Nanobody designs against Haloferax volcanii 6-phosphogluconate dehydrogenase

The target is the NAD(+)-dependent, decarboxylating 6-phosphogluconate dehydrogenase (gndA) of Haloferax volcanii.

Target sequence: MQLGVIGLGRMGRIVVDRVLDAGHEVVAFDLSAEAVAAAADAGAEPADSVADLVDRLGDDKRIWLMVPAGDAVDATLDDLDPHLDGDDVVVDGGNSHFEESVRRAEACSAAYLDCGTSGGPAGAELGFSLMVGGPQWAYDELTPVFDAVATGPDGHGHMGDSGSGHYVKMVHNGVEYALMQAYGEGFELLAEGRYDLDLESVAKTWNNGAVIRSWLLELCEEAFREEGSDLGDVDDHVAGGSTGTWTVQEALEQEVPVPLIYQSLAERFGSRADDRFSRRLANRLRYGFGRHEVARKDD

Starting nanobody (VHH, 127 residues): QVQLVETGGGLVQPGGSLRLSCTASGFTFSKYAMNWVRQAPGKGLEWLSRISWSGGSTYYADSVKGRFTISRDNAKNTLYLQMNSLQPDDTAVYFCARTTYKENPETGYSYYSFDSWGQGTQVTVSS

Co-folded model of the target and the binder:
């Protein structure tokens, strides 16, 4: 089939390359001429603008968006919408909040699929896990494309109504935060414990038959191989957290307890502070009723 | 070395118009999407408009849509912003900026960023 792809960053290029490798045709556009030229070198048909891309597509347009989340998605849809009708399909493969995807689906002249995409840059080799929300018929029409982009036939699924794709992806990221924290705590105990362990070997052994095997654990093994068991100069400041925050906010709104996800997000926030008021007060309170020696900052 | 130089700023009365120019050198201008961004006194940066490398696609923030027009002349390596119906809250330093992508290395998702900036031109809307 013929697919339009708008947005040719790293993830958008993976989509283009995998769709081309599956024998489909791609019309590609990006705000960078260099990105368009690189996609054309890979076998895509280059377009000079969104309007040019639409003109090169046949009837019943199928367009995949891999533009940055936020205003860029809305700007791209505004550019597309005069050329779209109800027989067309737009896939938002970006990382938008699910409520924005519901709003966009309601406003879009085409059928709108929100596609949560997991696997990151490794998707080039392995394919992605795709969590798709929106009209069933539009999902079914795009199955040949999802087969090409996903890791395999079971690597994509229709989650439900509009917004459900980005919603399920958001919750996946919340679970990921909790798993990362649990592995982090376990390996810290091993590193600071009573034995002198090769943590690369531990991670490797666990990932070959233990019940906690995972892709995250594979990445732990890689990290210890590259940085050593002490993690070298890797800093303990953990950035990010937007999708984890969204997960916690949704859980609070739905009154669904997610204590491990809550705690993992709190640990990320705590990692960004060197001087915690709460700890200073707790330390001072030990002097106030127990007469314990109080550690001072300049000691 | 990339250079972006904004001109065309000045003092204008409410309801007036100005045309800003940005002259580019040190890179192949026609290969890059370009932007206008402003910073009002005491405020953060506000993105206003973007134009694709060919000039074929243009994008506007809601605050300027219908009043501002971005354009480019790739033969002259020049970016333009036509500003109409100016109001006192349009008072700011206006910058042109070259689009680049940054990506989250963990997720691979991209966001737009600016890798090169001009020094800016002052626009003051006042009676």

The site is a patch of loops and helices taking in target G9 to M11, D30 to A33, D48 to V50, M66 to D79 and G93 to N95. The nanobody meets it with all three CDRs. Numbering is sequential along each chain and follows no antibody scheme, and residues not marked as the target's are the binder's. All structures and binding effects here are computed, and none is measured.

1. Once E106->Y and Y111->T are introduced, the predicted interaction strengthens. In CDR3, E106 only grazes target P121, whereas Y106 hydrogen-bonds to target E176. Position 111 skims target P68 with either side chain. The new bond is a plausible cause, though neither substitution is tested alone. This design becomes the parent, the best so far, on which the next is built.

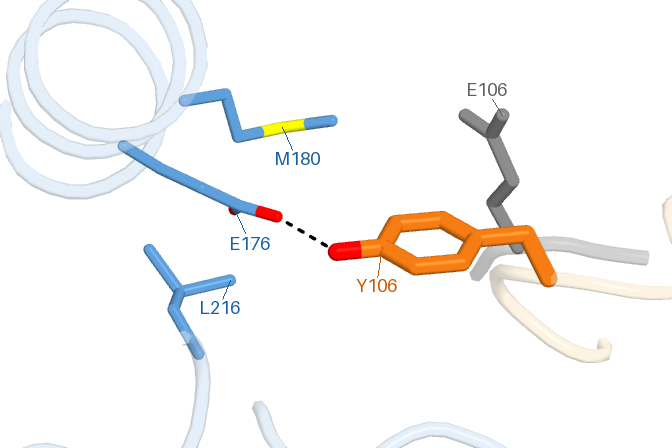
E106->Y near target E176, M180 and L216, with the old side chain gray, the new one orange and target residues blue. Each close-up shows one of several predicted models, with close polar atoms joined by dashes; the text counts only contacts that most of the models share.

2. The R50->L, Y106->F, T107->E variant loses predicted affinity. L50 in CDR2 settles against target L31, but F106 lacks the hydroxyl to bond with target E176. In CDR3, E107 brushes target N95, K169 and N173, among others, without a firm partner for its charge, and Y109 loses its hydrogen bond to the backbone of target G93. The parent is retained.

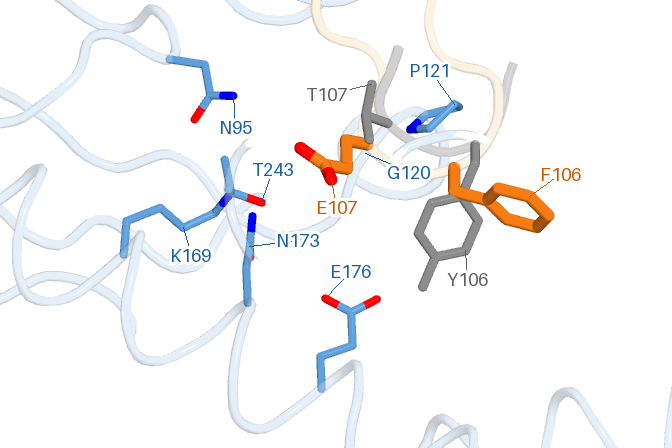
T107->E and Y106->F near target N95, G120, K169, N173 and E176.

3. It seems from the model that the R50->L, Y106->F variant binds more strongly than the parent. Leucine makes a nonpolar contact with target L31, which arginine hardly reaches, and Y59 gains a hydrogen bond to target D79. These may outweigh the lost bond to target E176. Only T107->E separates this design from design 2, so that glutamate accounts for the earlier loss. Both substitutions carry forward.

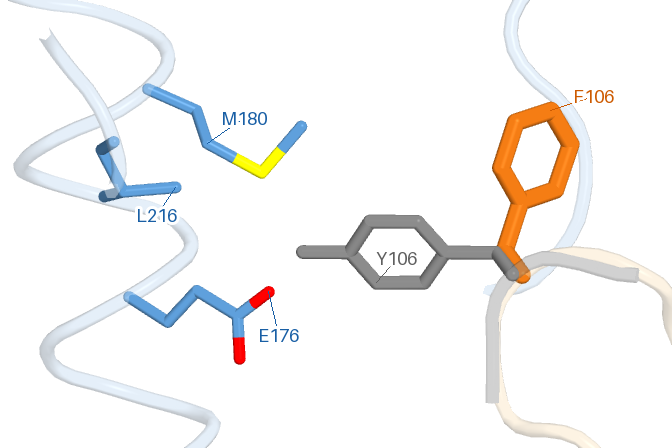
Y106->F near target E176, M180 and L216.

4. L50->R with F106->W is a slight loss for predicted binding. W106 bonds to target E176 and lies against target M180, L216 and L219. R50 still contacts target L31, and K65 gains a salt bridge to target D78, but the bond from Y59 to target D79 goes. Arginine may suit the nonpolar target L31 less well than leucine does, although the substitutions are not separated. Neither is kept.

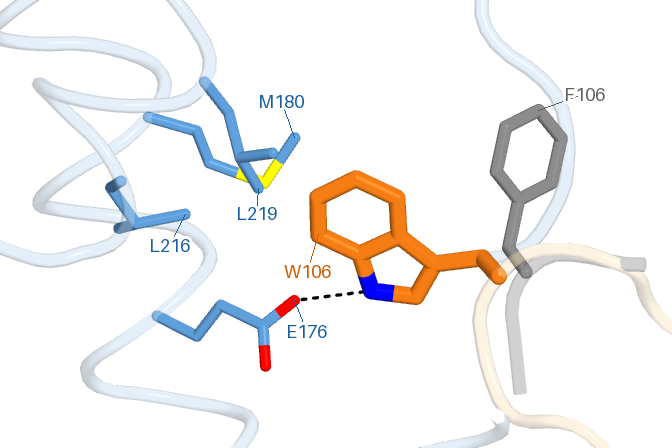
F106->W near target E176, M180, L216 and L219.

5. On this prediction, S54->N, G56->S and S57->Y in CDR2 would make binding weaker. N54 and S56 both bond to the backbone of target D48. Y57, however, trades serine's hydrogen bonds to target D79 and the target V50 backbone for packing against target L31, A75 and D79, and Y59 loses its hold on that aspartate. The bulky ring may disturb a polar network that serine fits. The parent stands.

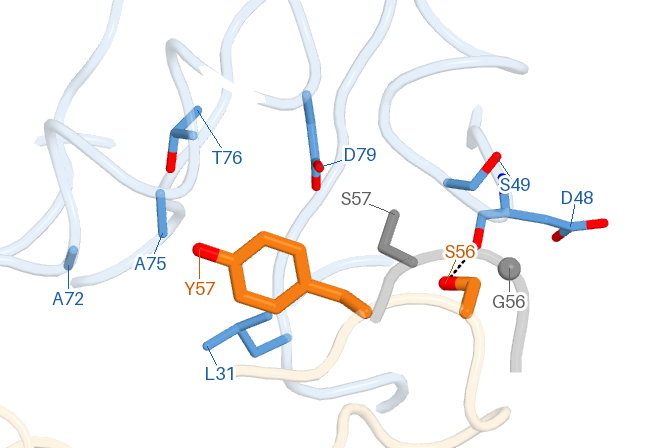
S57->Y and G56->S near target L31, D48, A75 and D79.

6. Once W53->A and G108->A are introduced, the modelled interaction weakens. W53 in CDR2 spans target L31, S32, A33 and D48 and bonds to the backbone of target D30. Alanine keeps only part of that packing, with a backbone bond to target L31. In CDR3, A108 gains contact with target R10, M11, G120 and P121, while Y109 loses its bond to target G93. Removing the indole is probably the main cost, and both substitutions are dropped.

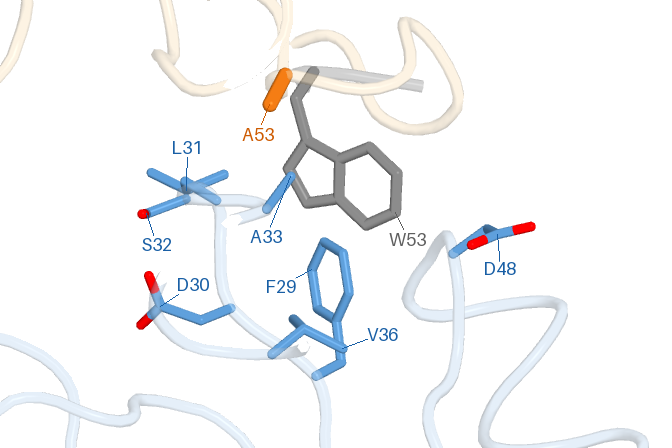
W53->A near target D30, L31, S32, A33 and D48.

7. The F106->E, S110->V, S116->Y variant gains predicted affinity. Of these CDR3 positions, only 110 gains a contact: valine rests on target P68, which serine merely skims, a reasonable match of nonpolar surfaces. Position 106 stays loosely beside target G120 and P121, and 116 has no stable contact before or after. No single substitution can be credited, and all three enter the parent.

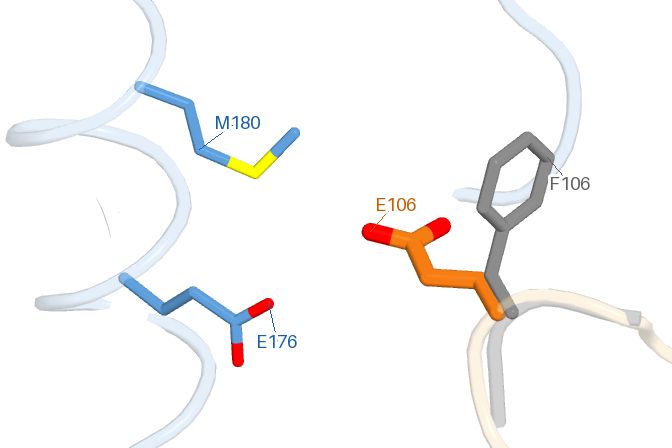
F106->E near target E176 and M180.

8. The CDR3 set T99->L, E106->W, V110->R, S113->T and Y116->V is a slight gain for predicted binding. L99 newly reaches target L31, and W106 bonds to target E176 while touching target L216 and L219. R110 leaves target P68 for target G9 and a salt bridge with target D30, against which Y101 no longer packs. Positions 113 and 116 stay off the interface. The benefit is small for so much new contact, but all five carry forward.

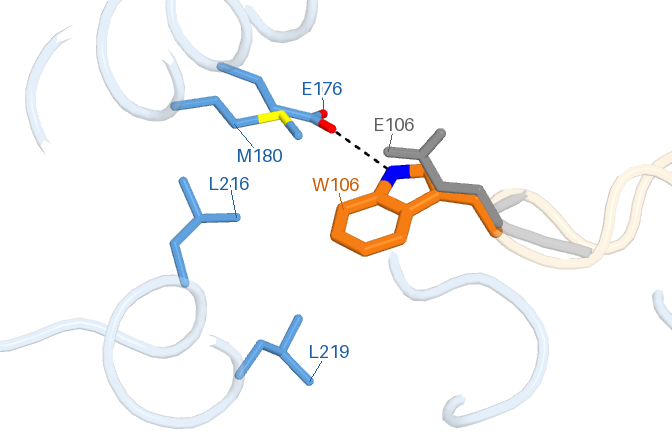
E106->W near target E176, M180, L216 and L219.

9. It seems from the model that the K31->D, W53->I, Y109->W, R110->Y variant binds far less strongly than the parent. D31 in CDR1 loses the backbone bond to target A33, and that alanine is all I53 retains of tryptophan's partners. W109 packs as tyrosine does but lacks the bond to target G93, and Y110 replaces the salt bridge to target D30 with a hydrogen bond. L50 and Y59 also lose contacts. Several anchors appear to loosen together, and the design is set aside.

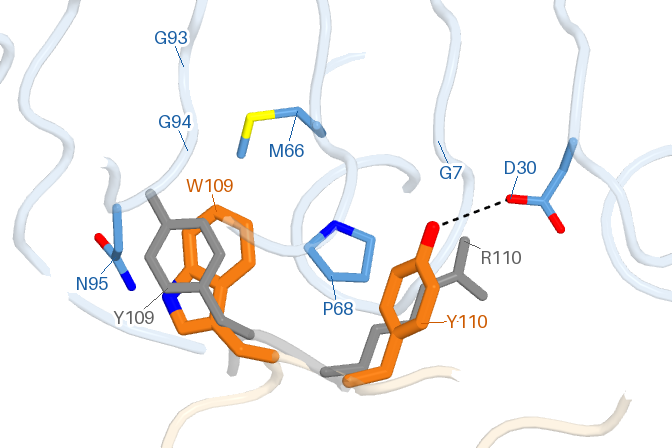
Y109->W and R110->Y near target D30, M66, P68, G93 and N95.

10. On this prediction, W53->V, R110->F and Y112->L would make binding far weaker. The complex cannot be modelled with confidence, so the new contacts are unknown. The substitutions remove the broad indole contact, the salt bridge to target D30 and a ring lying on target L31, P68 and A72. Any of these may contribute, and the parent is unchanged.

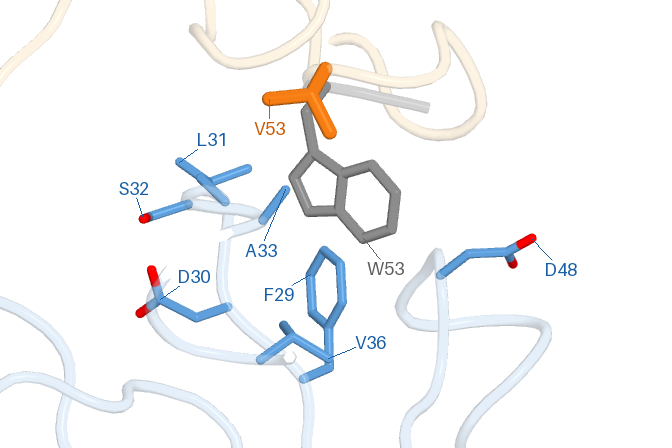
W53->V shown with target D30, L31, S32, A33 and D48.

11. Once W106->D and R110->V are introduced, the predicted interaction persists essentially unaltered. D106 gives up target E176, L216 and L219. V110 exchanges the salt bridge for contact with target P68, and Y101 again packs against target D30. This suggests that the contacts of W106 are dispensable and that position 110 has two workable arrangements. The parent stays.

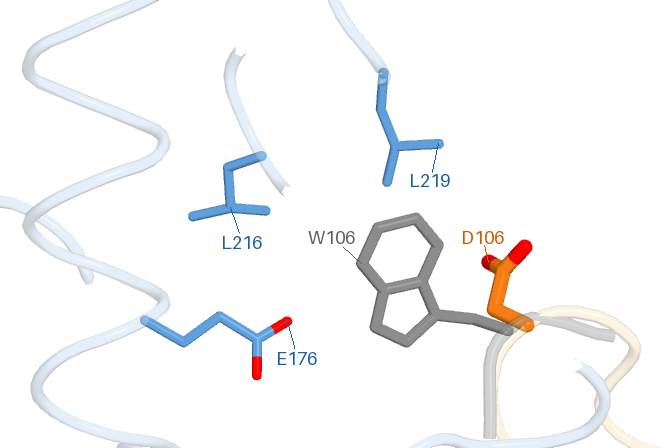
W106->D near target E176, L216 and L219.

12. The Y59->W, Y101->F, W106->E variant roughly keeps its predicted affinity. W59 in CDR2 adds contact with target L31 and a bond to the backbone of target A75. In CDR3, F101 loses the bond to target D30 and the contact with target S32, and E106 sheds tryptophan's contacts. L50, S57 and Y109 also give up interactions. Gains and losses may cancel, and nothing is adopted.

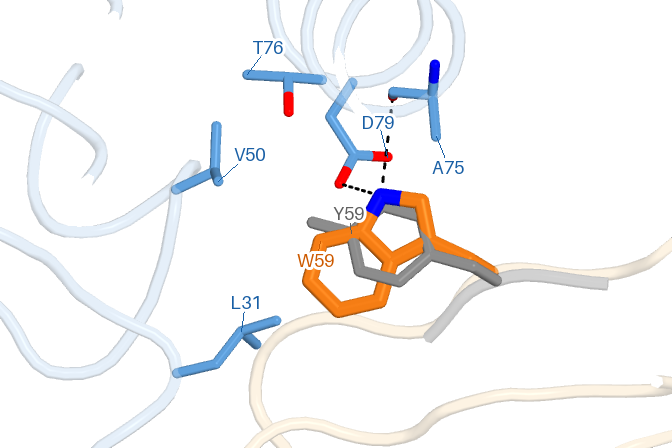
Y59->W near target L31, A75 and D79.

13. It seems from the model that the Y101->F, W106->E, T111->I variant binds about as strongly as the parent. F101 still touches target S32 but cannot bond to target D30, and I111 loses threonine's marginal contact with target P68. E106 puts a negative charge near target E176, where tryptophan offers a hydrogen bond. The lost bonds appear to matter little, unless a new salt bridge from K65 to target D78 compensates. The parent is retained.

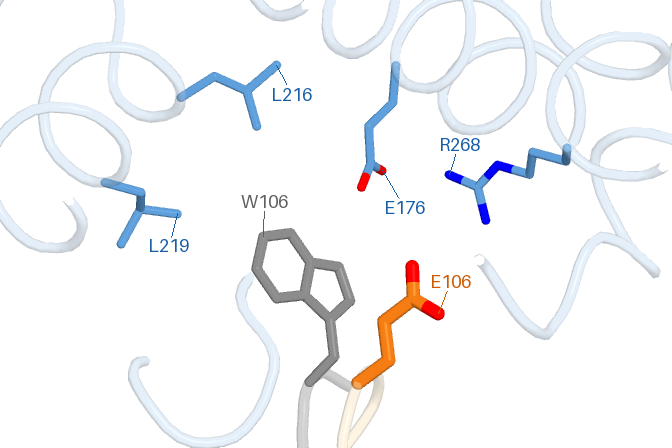
W106->E near target E176, L216, L219 and R268.

14. The combination of Y59->W, Y101->F, W106->E and V116->Y is a slight gain for predicted binding. W59 leaves target D79, meets target L31 and bonds to the backbone of target A75. F101 lies on target L31 and S32, while E106 sits near the like-charged target E176. L50 loses target L31, and S57 its bond to target D79. The only difference from design 12 is Y116, which has no stable target contact, so the contacts do not explain its effect. This becomes the parent.

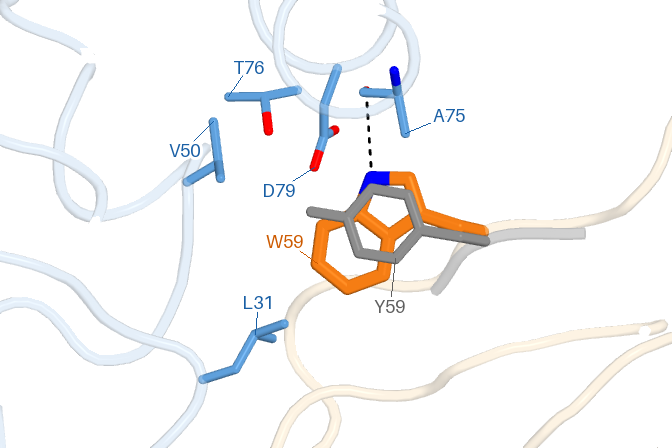
Y59->W with target L31, V50, A75, T76 and D79.

15. On this prediction, W59->M would make binding no different to speak of. Methionine still touches target A75 but loses the backbone bond and target L31. L50 regains that leucine as binder A33 leaves it, W53 reaches target F29, and S57 bonds again to target D79. The neighbours seem to make up for the missing ring. W59 stays.

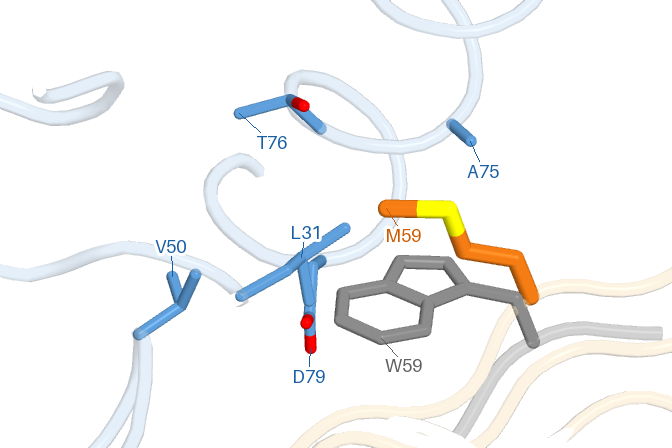
W59->M near target L31, A75 and D79.

16. Once W59->Y and E106->K are introduced, the computed interaction remains about the same. Y59 trades target L31 and the backbone bond to target A75 for a bond to target D79, which S57 also regains. K106 removes the like-charge pairing with target E176 but forms no salt bridge, only grazing target G120 and P121. Both positions appear tolerant, and the parent stands.

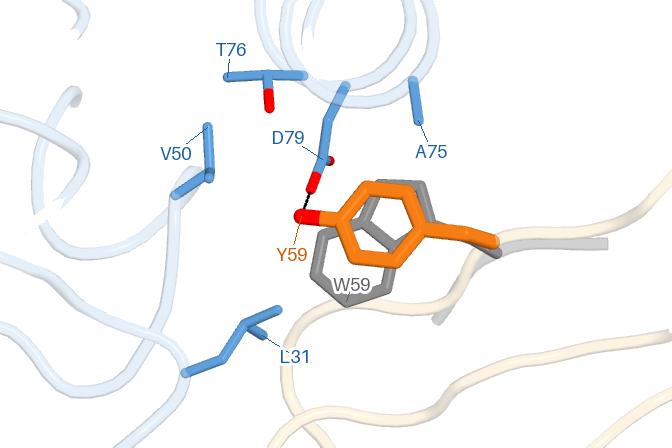
W59->Y near target L31, A75 and D79.

The best overall is design 14, which has a confidently modelled interface and is predicted to bind far better than the start. It carries R50->L, Y59->W, T99->L, Y101->F, S110->R, Y111->T and S116->Y.

Final sequence: QVQLVETGGGLVQPGGSLRLSCTASGFTFSKYAMNWVRQAPGKGLEWLSLISWSGGSTWYADSVKGRFTISRDNAKNTLYLQMNSLQPDDTAVYFCARLTFKENPETGYRTYTFDYWGQGTQVTVSS

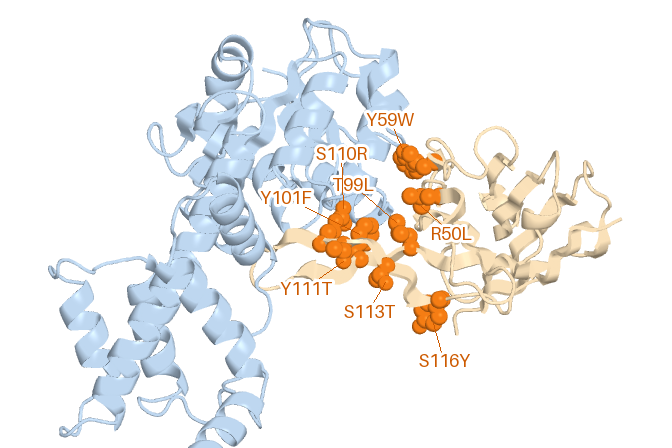
The final complex, with the target pale blue, the binder pale orange and side chains that differ from the start as orange spheres.

The predictions favor a nonpolar and aromatic surround for target L31, supplied by binder A33, W53, W59, L99, F101 and Y112, with leucine apparently preferable to arginine at 50. They favor keeping W53, since every design replacing it fares worse, though always alongside other substitutions. K31, S54, S57 and Y109 hydrogen-bond to the target backbone, and E103 pairs with target R10. Position 110 accepts arginine for target D30 or valine for target P68. There is latitude at 59 (tryptophan, tyrosine or methionine), at 101 (phenylalanine or tyrosine) and especially at 106, where added contacts bring no reliable benefit. The predictions disfavor glutamate at 107 and, on the weaker evidence of combined substitutions, a smaller side chain at 53, a bulky one at 57, and changes that break the bond from Y109 to target G93.